Variants of a minibinder against beta-hydroxyacyl-ACP dehydratase

The target was beta-hydroxyacyl-ACP dehydratase from Pseudomonadota.

Target sequence: MTDRQTAPLTIASDHPAFAGHFPGSPIVPGVVLLDEALHVIGQRIGADLSACRIGSMKFLSPVRPGEPVRVCYDAADNGTIRFDILSGERKVASGSVRADDGA

Starting binder sequence: PSMEEKLREISKKYGIEVEMEPGIMEVEDPENDGKRVTRREITIKVKDEEKKKDYIKFYYFFADLIAETLNNNYSIEIEFLEGFIRVKVYPKNQ

A model of the two together, with the target as the first chain:
């Protein structure tokens, strides 16, 4: 029995959201993590999740540029995909998205 | 400055109208199924209309909220509700 699917996330180091907000100790903004996670999940399931409604998000720990991160997600349940973003064993964020919600 | 003051400065920076209230909330303990605990929270409500005014400012407003909370050892939850977005900011558990 397969519990979850896992995929690495690639975060562009030159993303515009980094500018001016992280002097001396840069971190990856949570919205960048979310955007990349939805893109990767969408590629895996054959759907465009960028237009889907986010149910909720929790941001628990910062991520540094260059820090390897991955998304772990469950199969859709009632149209909702739950996911975690991890760095090693550390959960850095979690959330849900409605995979069949085009609104 | 307090966390509430920092978050209000971000609202002013991007011109996003918010309702912000500090409080103490009872929540389910994620470490103990079925147990409930209390925690300090700052609740921020943002109407969906703010997104329509300027999507780019709306996006950067949330990016700064998230970065500020995480840089100060807080956690942030964002709920997308009917007509508004509810944000909860609270100290990170150990």
């Amino acid at each position: 029995m397969t519990d979850r699917q896992t995929a690495p996330l690639t975060i562009a180091s030159d993303h515009p959201a980094f500018a001016g907000h992280f002097p001396g100790s840069p971190i990856v903004p949570g919205v960048v993590l979310l955007d990349e996670a939805l893109h990767v999940i969408g590629q895996r399931i054959g759907a465009d999740l960028s237009a889907c409604r986010i149910g909720s998000m929790k941001f628990l720990s910062p991520v540094r540029p260059g820090e390897p991160v991955r998304v772990c997600y469950d199969a859709a349940d009632n149209g909702t995909i739950r996911f975690d973003i991890l760095s090693g064993e550390r959960k850095v964020a979690s959330g849900s998205v409605r995979a069949d919600d085009g609104a | 400055p307090s966390m509430e003051e920092k978050l209000r400065e971000i609202s002013k920076k991007y011109g996003i109208e918010v309702e912000m209230e500090p409080g103490i909330m009872e929540v389910e303990d994620p470490e103990n199924d079925g147990k409930r605990v209390t925690r300090r929270e700052i609740t921020i409500k943002v109407k969906d209309e703010e997104k329509k005014k300027d999507y780019i400012k709306f996006y950067y407003f949330f990016a700064d909220l998230i970065a500020e909370t995480l840089n100060n050892n807080y956690s942030i939850e964002i709920e997308f509700l009917e007509g508004f977005i509810r944000v909860k900011v609270y100290p990170k558990n150990q």

Every structure and binding outcome here was computed, and none was measured.

Round 1 gave the starting binder methionine in place of Lys13, in helix 1, and arginine in place of Asn71, in helix 3. Predicted affinity decreased. Lys13 had made no lasting contact, and Asn71 had only grazed target Ile27. The variant could not be placed reliably on the target, which left the cause open.

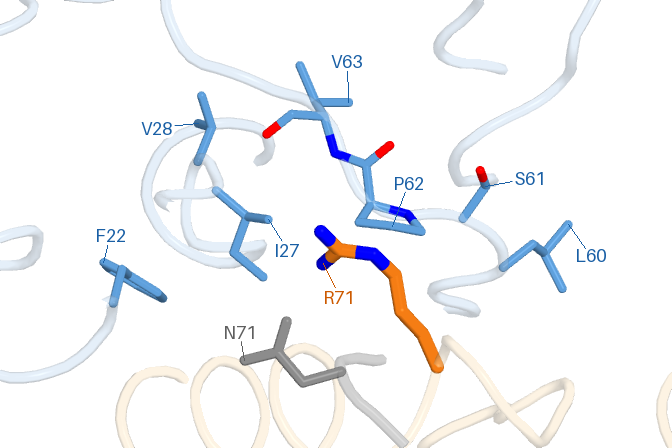
Arginine (orange) in place of Asn71 (gray), overlaid on the parent's pose, with target residues including Phe22, Ile27 and Pro62 in blue. The close-ups each come from a single predicted structure, whose polar contacts are dashed; the text goes by what most predictions agree on, which may be fewer bonds.

Round 2 put tryptophan in place of Tyr59 and methionine in place of Leu70, both in helix 3, and predicted affinity fell. In the parent, Tyr59 hydrogen-bonded to target Asp35 and touched Val31, while Leu70 lay against target Phe59 through Pro62. Either mutation might have disturbed that fit, but the variant's pose was too uncertain to tell.

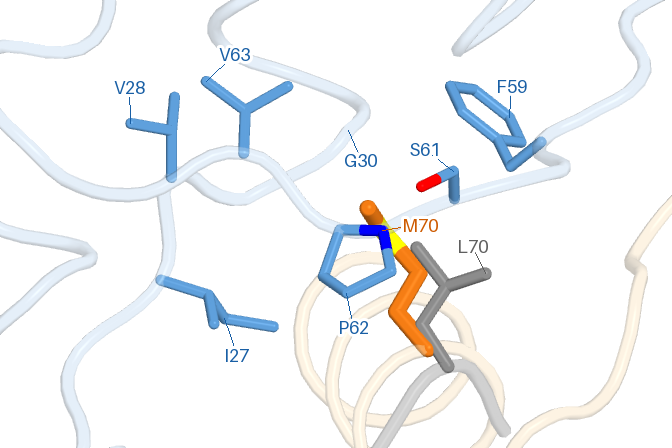
Methionine in place of Leu70, overlaid on the parent's pose, with target Phe59, Ser61 and Pro62.

With leucine in place of Ile76 in strand 3, round 3 left predicted affinity about the same. Ile76 had met target Phe59 through both packing and a backbone hydrogen bond. Leucine could plausibly do likewise, though no dependable pose showed it. The starting design remained the parent.

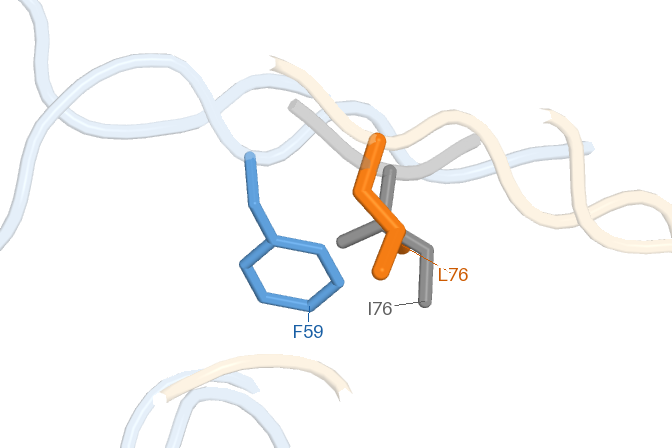
Leucine in place of Ile76, beside target Phe59.

Round 4 tried isoleucine in place of Ser75, also in strand 3. Predicted affinity increased greatly, and the variant became the parent. Serine had only brushed target Phe59 and Leu60, whereas isoleucine rested against target Lys58. Its branched hydrocarbon side chain probably suited the aliphatic stem of the lysine, and may also have steadied the binder's strand.

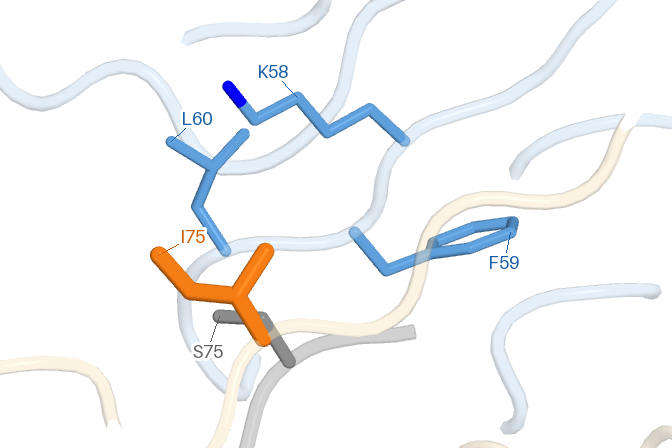
Isoleucine in place of Ser75, with target Lys58, Phe59 and Leu60.

In round 5, strand 3 received histidine in place of Glu77 and leucine in place of Phe80, which decreased predicted affinity. Histidine still touched target Lys58 but lacked the glutamate's salt bridge. Leucine kept both the packing against target Ile54 and the backbone bond to Gly55. The missing charge pair was a possible cause, although the two mutations were not separated.

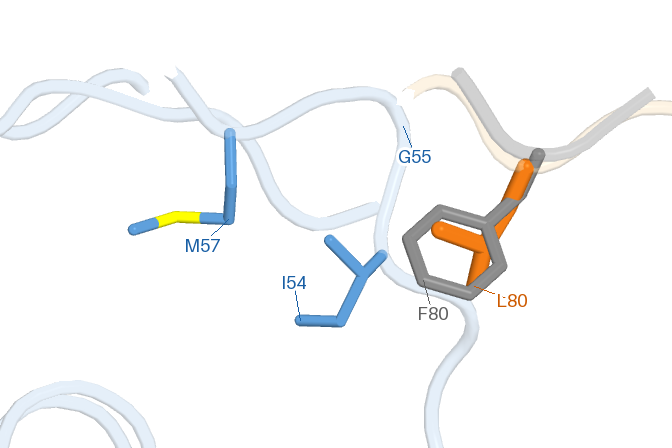
Leucine in place of Phe80, with target Ile54, Gly55 and Met57.

Leucine in place of Ile66, in helix 3, was the only mutation in round 6. Predicted affinity dropped sharply. Isoleucine had reached target Gly30 and Phe59, but leucine reached only Phe59, and the binder's hydrogen bonds to the backbone of target Gly55 and Leu60 disappeared. Binder Tyr14 gained contact with target His21. Since leucine and isoleucine are isomers, shape appeared to matter here beyond hydrophobicity.

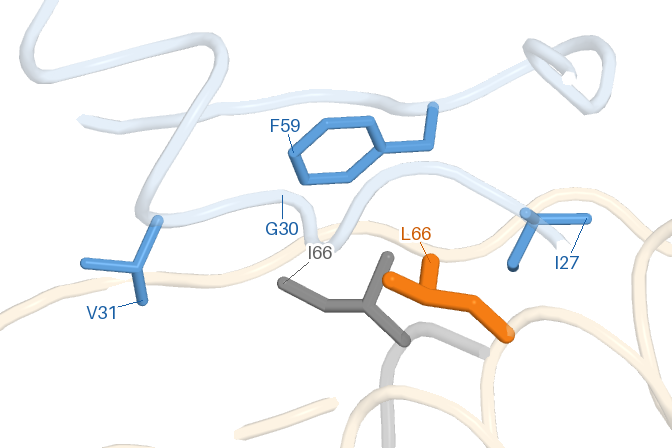
Leucine in place of Ile66, with target Gly30, Val31 and Phe59.

Round 7 combined aspartate in place of Glu68, in helix 3, with aspartate in place of Glu79, in strand 3. Predicted affinity was essentially unchanged, and the parent was kept. Binder Asp68 and Asn71 picked up contacts with target Phe22, while position 79 still only skimmed target Gly55 and Ser56. Polar side chains against an aromatic ring may have added little.

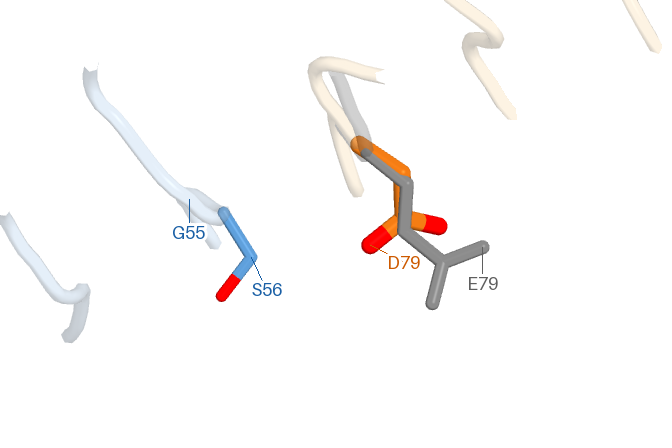
Aspartate in place of Glu79, with target Gly55 and Ser56.

Round 8 placed tyrosine in place of Phe80 in strand 3, with no appreciable effect on predicted affinity. Tyrosine preserved the contact with target Ile54 and the backbone bond to Gly55, and added packing against that glycine. The hydroxyl seemed to be tolerated, but the mutation was not carried forward.

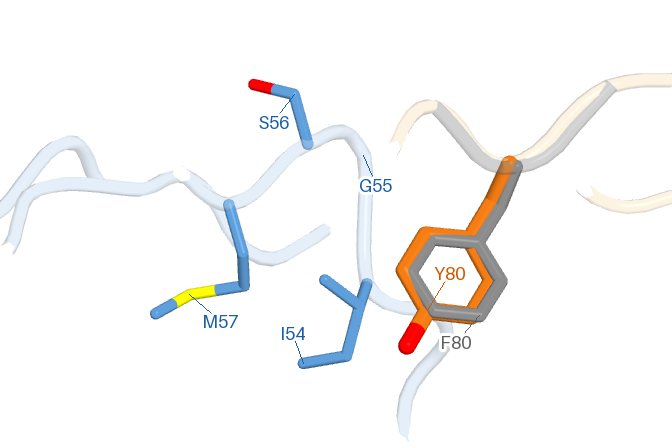
Tyrosine in place of Phe80, with target Ile54 through Met57.

Round 9 changed helix 3, with aspartate in place of Ala67 and leucine in place of Asn71. Predicted affinity increased, and both mutations passed into the parent. Asp67 kept the alanine's contacts with target Phe22 and Ile27, reached Pro29 and hydrogen-bonded to the backbone of Gly30. Leu71 settled against target Ile27, which asparagine had scarcely reached. A carboxylate can accept a bond from a backbone amide, and leucine suits a nonpolar neighbour, so either could have helped. Some contacts were lost, including the bond from binder Asp64 to target His21.

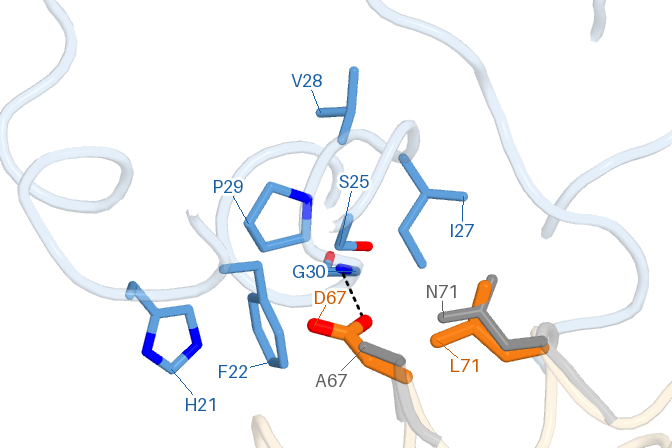
Aspartate in place of Ala67 and leucine in place of Asn71, with target Phe22, Ile27, Pro29 and Gly30.

In round 10, glycine in place of Glu41, in strand 2, accompanied aspartate in place of Glu79. Predicted affinity rose, making this variant the parent. Position 41 had no steady target contact before or after, and position 79 stayed marginal, so local contacts did not explain the result. Elsewhere, binder Tyr14 gained packing and a hydrogen bond with target His21, and binder Glu28 formed a salt bridge with target Lys58, suggesting an indirect effect.

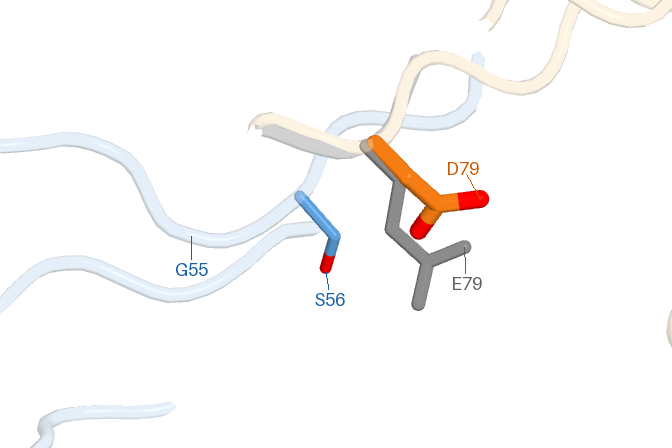
Aspartate in place of Glu79, shown beside target Gly55 and Ser56.

Round 11 introduced glutamine in place of Tyr14, in helix 1, and methionine in place of Ile66. A large decrease in predicted affinity followed. Glutamine lost the tyrosine's hold on target His21. Methionine touched target Pro29 and Gly30 as well as Phe59, but neighbouring helix 3 residues lost contacts with target Pro29, Val31 and Asp35. This fitted the sensitivity of position 66 in round 6, though either mutation could have been responsible.

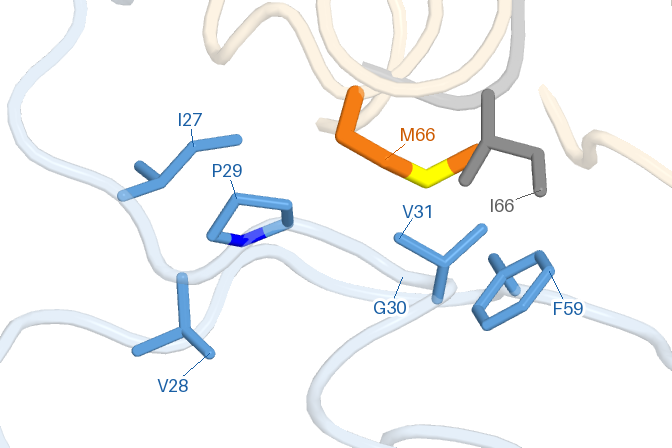
Methionine in place of Ile66, with target Pro29, Gly30 and Phe59.

Round 12 used aspartate in place of Glu28, in strand 1, and phenylalanine in place of Ile76, and predicted affinity decreased. The shorter acid no longer formed a salt bridge with target Lys58. Phe76 retained the packing and backbone bond with target Phe59, but the binder lost its bond to target Gly55 and its salt bridge from Asp33 to target Lys91. Reduced reach, added bulk or both may have loosened the fit.

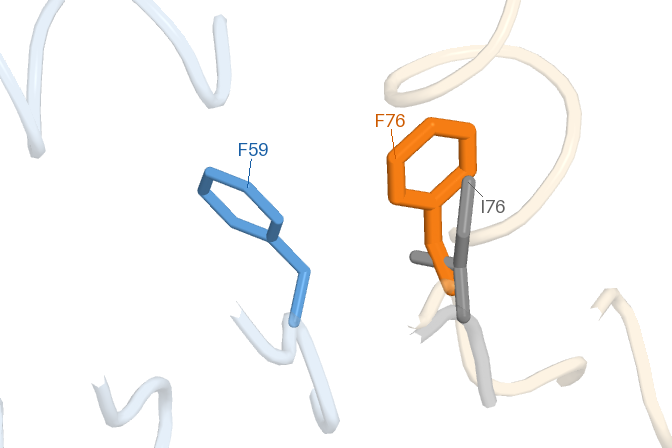
Phenylalanine in place of Ile76, beside target Phe59.

Histidine in place of Tyr14 and phenylalanine in place of Leu70 made up round 13. Predicted affinity fell steeply. Histidine did not maintain the tyrosine's contacts with target His21, and binder Asp64 also lacked a bond to that residue. Phe70 kept most of the leucine's partners but lost target Leu60, while binder Ile75 came away from target Lys58. This round alone could not apportion the loss.

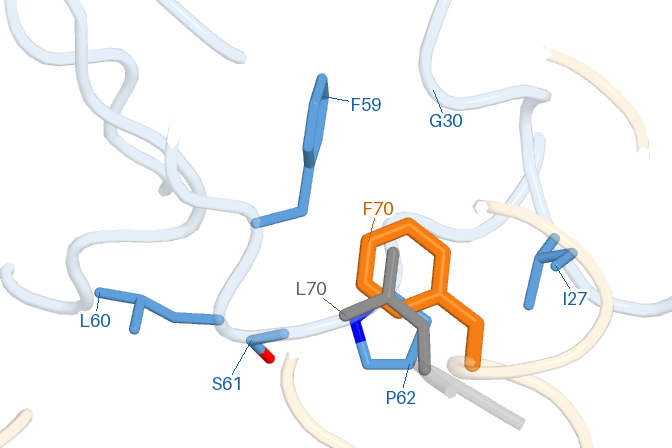
Phenylalanine in place of Leu70, with target Ile27 and Phe59 through Pro62.

Round 14 put serine in place of Ala63 and valine in place of Leu70, both in helix 3. Predicted affinity held about level, and neither was retained. Serine kept target Val31 but lost Phe22, and valine kept target Phe59 through Pro62 but lost Ile27. Binder Tyr14 also left target His21, and binder Tyr59 lost its bond to target Asp35, which suggested that those interactions were not indispensable.

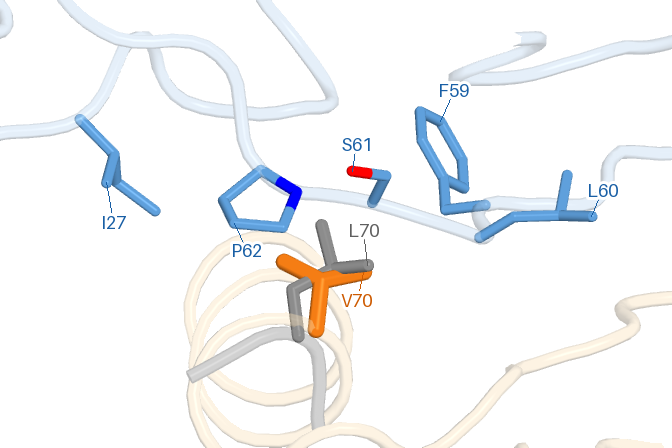
Valine in place of Leu70, with target Ile27 and Phe59 through Pro62.

In round 15, the binder carried phenylalanine in place of Tyr59 and, in strand 3, arginine in place of Ile78. Predicted affinity decreased greatly. Without its hydroxyl, the ring still touched target Val31 but could not bond to Asp35. Arginine kept the backbone bond to target Met57 while losing the packing against it. Because the Asp35 bond had gone without a net penalty in round 14, a charge beside the nonpolar methionine was the likelier cause, although it was not tested alone.

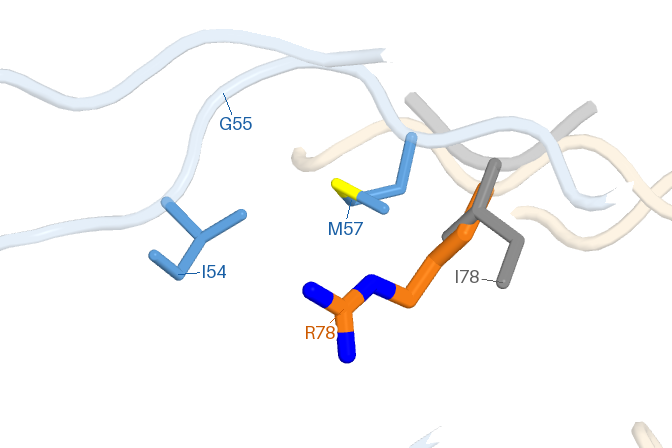
Arginine in place of Ile78, with target Ile54, Gly55 and Met57.

Round 16 paired tryptophan in place of Pro30, in a binder loop, with leucine in place of Glu77. Predicted affinity went down. Proline had only grazed target Leu60, whereas tryptophan lay against target Lys58, which leucine touched as Glu77 had. The salt bridge from binder Glu28 to that lysine vanished, along with the contacts between binder Tyr14 and target His21. The more hydrophobic surroundings may have left the lysine's charge poorly matched.

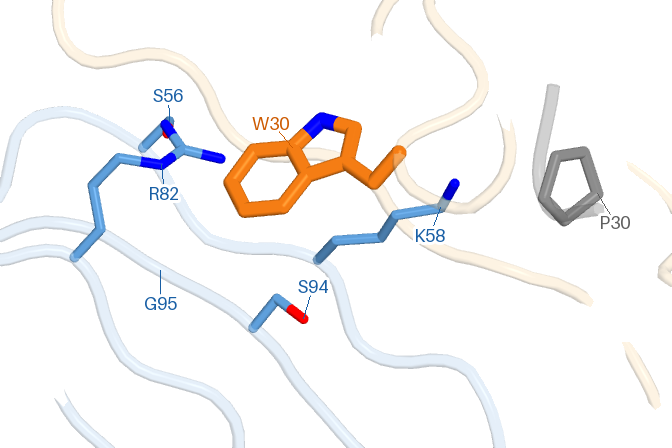
Tryptophan in place of Pro30, with the parent overlaid on the variant's pose, near target Ser56, Lys58 and Arg82.

Round 17 tested phenylalanine in place of Tyr60, in helix 3, and alanine in place of Lys92, in a loop. Predicted affinity hardly moved, so the parent stayed. The new ring still lay against target His21 and Phe22, while alanine gave up the lysine's hydrogen bond to the backbone of target Leu60. Neither the hydroxyl nor that bond appeared essential.

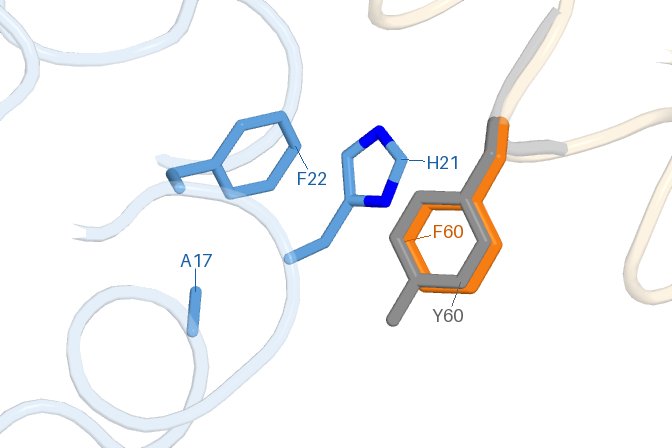
Phenylalanine in place of Tyr60, with target Ala17, His21 and Phe22.

With tryptophan in place of Ile75 and leucine in place of Lys92, round 18 brought a large decrease in predicted affinity. Tryptophan contacted target Leu60 instead of Lys58, and leucine could not make the lysine's bond to the Leu60 backbone. Losing that bond had been tolerated in round 17, which pointed toward position 75 without excluding an effect of the leucine.

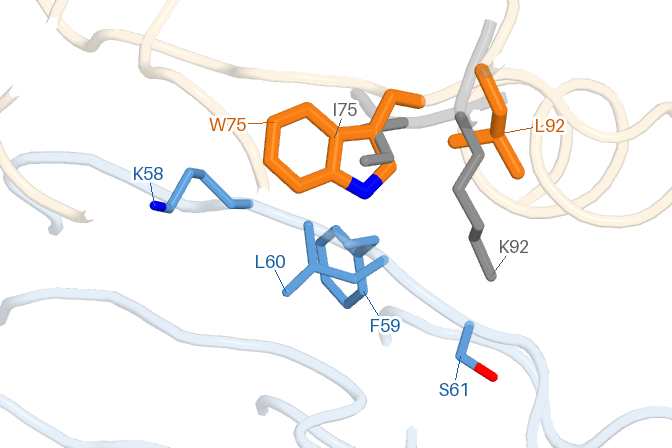
Tryptophan in place of Ile75 and leucine in place of Lys92, with target Lys58 through Ser61.

Round 19 examined phenylalanine in place of Leu70 on its own. Predicted affinity dropped far below the parent's. The ring again lost target Leu60, and farther away binder Tyr14 parted from target His21 and binder Tyr60 from target Phe22. Given that valine had been tolerated in round 14, phenylalanine was probably too bulky for this site and may have shifted the helix.

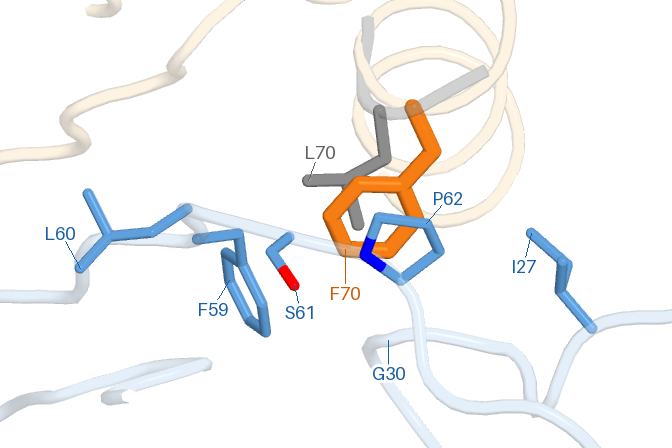
Phenylalanine in place of Leu70, with target Ile27, Gly30, Phe59 and Leu60.

The best design overall was the variant from round 10, whose predicted affinity was far above that of the start. It carried glycine in place of Glu41, aspartate in place of Ala67, leucine in place of Asn71, isoleucine in place of Ser75 and aspartate in place of Glu79, and its interface was modelled with confidence.

Final binder sequence: PSMEEKLREISKKYGIEVEMEPGIMEVEDPENDGKRVTRRGITIKVKDEEKKKDYIKFYYFFADLIDETLLNNYIIEIDFLEGFIRVKVYPKNQ

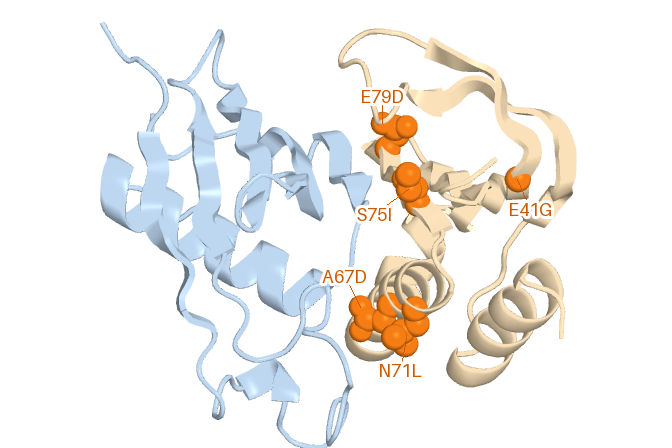
The whole final complex, with the target pale blue, the binder pale orange and the side chains that differ from the start as orange spheres.

The predictions favored a binder that met this target with a strand and a helix. In the strand, Ile76, Ile78 and Phe80 formed backbone bonds with target Phe59, Met57 and Gly55, respectively, and supplied hydrophobic packing, with tyrosine also acceptable at position 80. Isoleucine at position 75, against target Lys58, gave the clearest single increase in predicted affinity. Acids near that lysine, at binder positions 28 and 77, also appeared useful, though that evidence came from paired mutations.

In the helix, the predictions favored isoleucine at position 66 against target Phe59 and a modest aliphatic side chain at 70 against target Phe59 through Pro62. Asp67 and Leu71 were favored as a pair, facing the target's Gly30 backbone and Ile27. Aromatic rings at binder positions 59 and 60 covered target Val31, His21 and Phe22. The clearest things to avoid were leucine at 66 and phenylalanine at 70, each of which greatly decreased predicted affinity by itself. Paired mutations also argued, less directly, against methionine at 66, tryptophan at 75 and arginine at 78.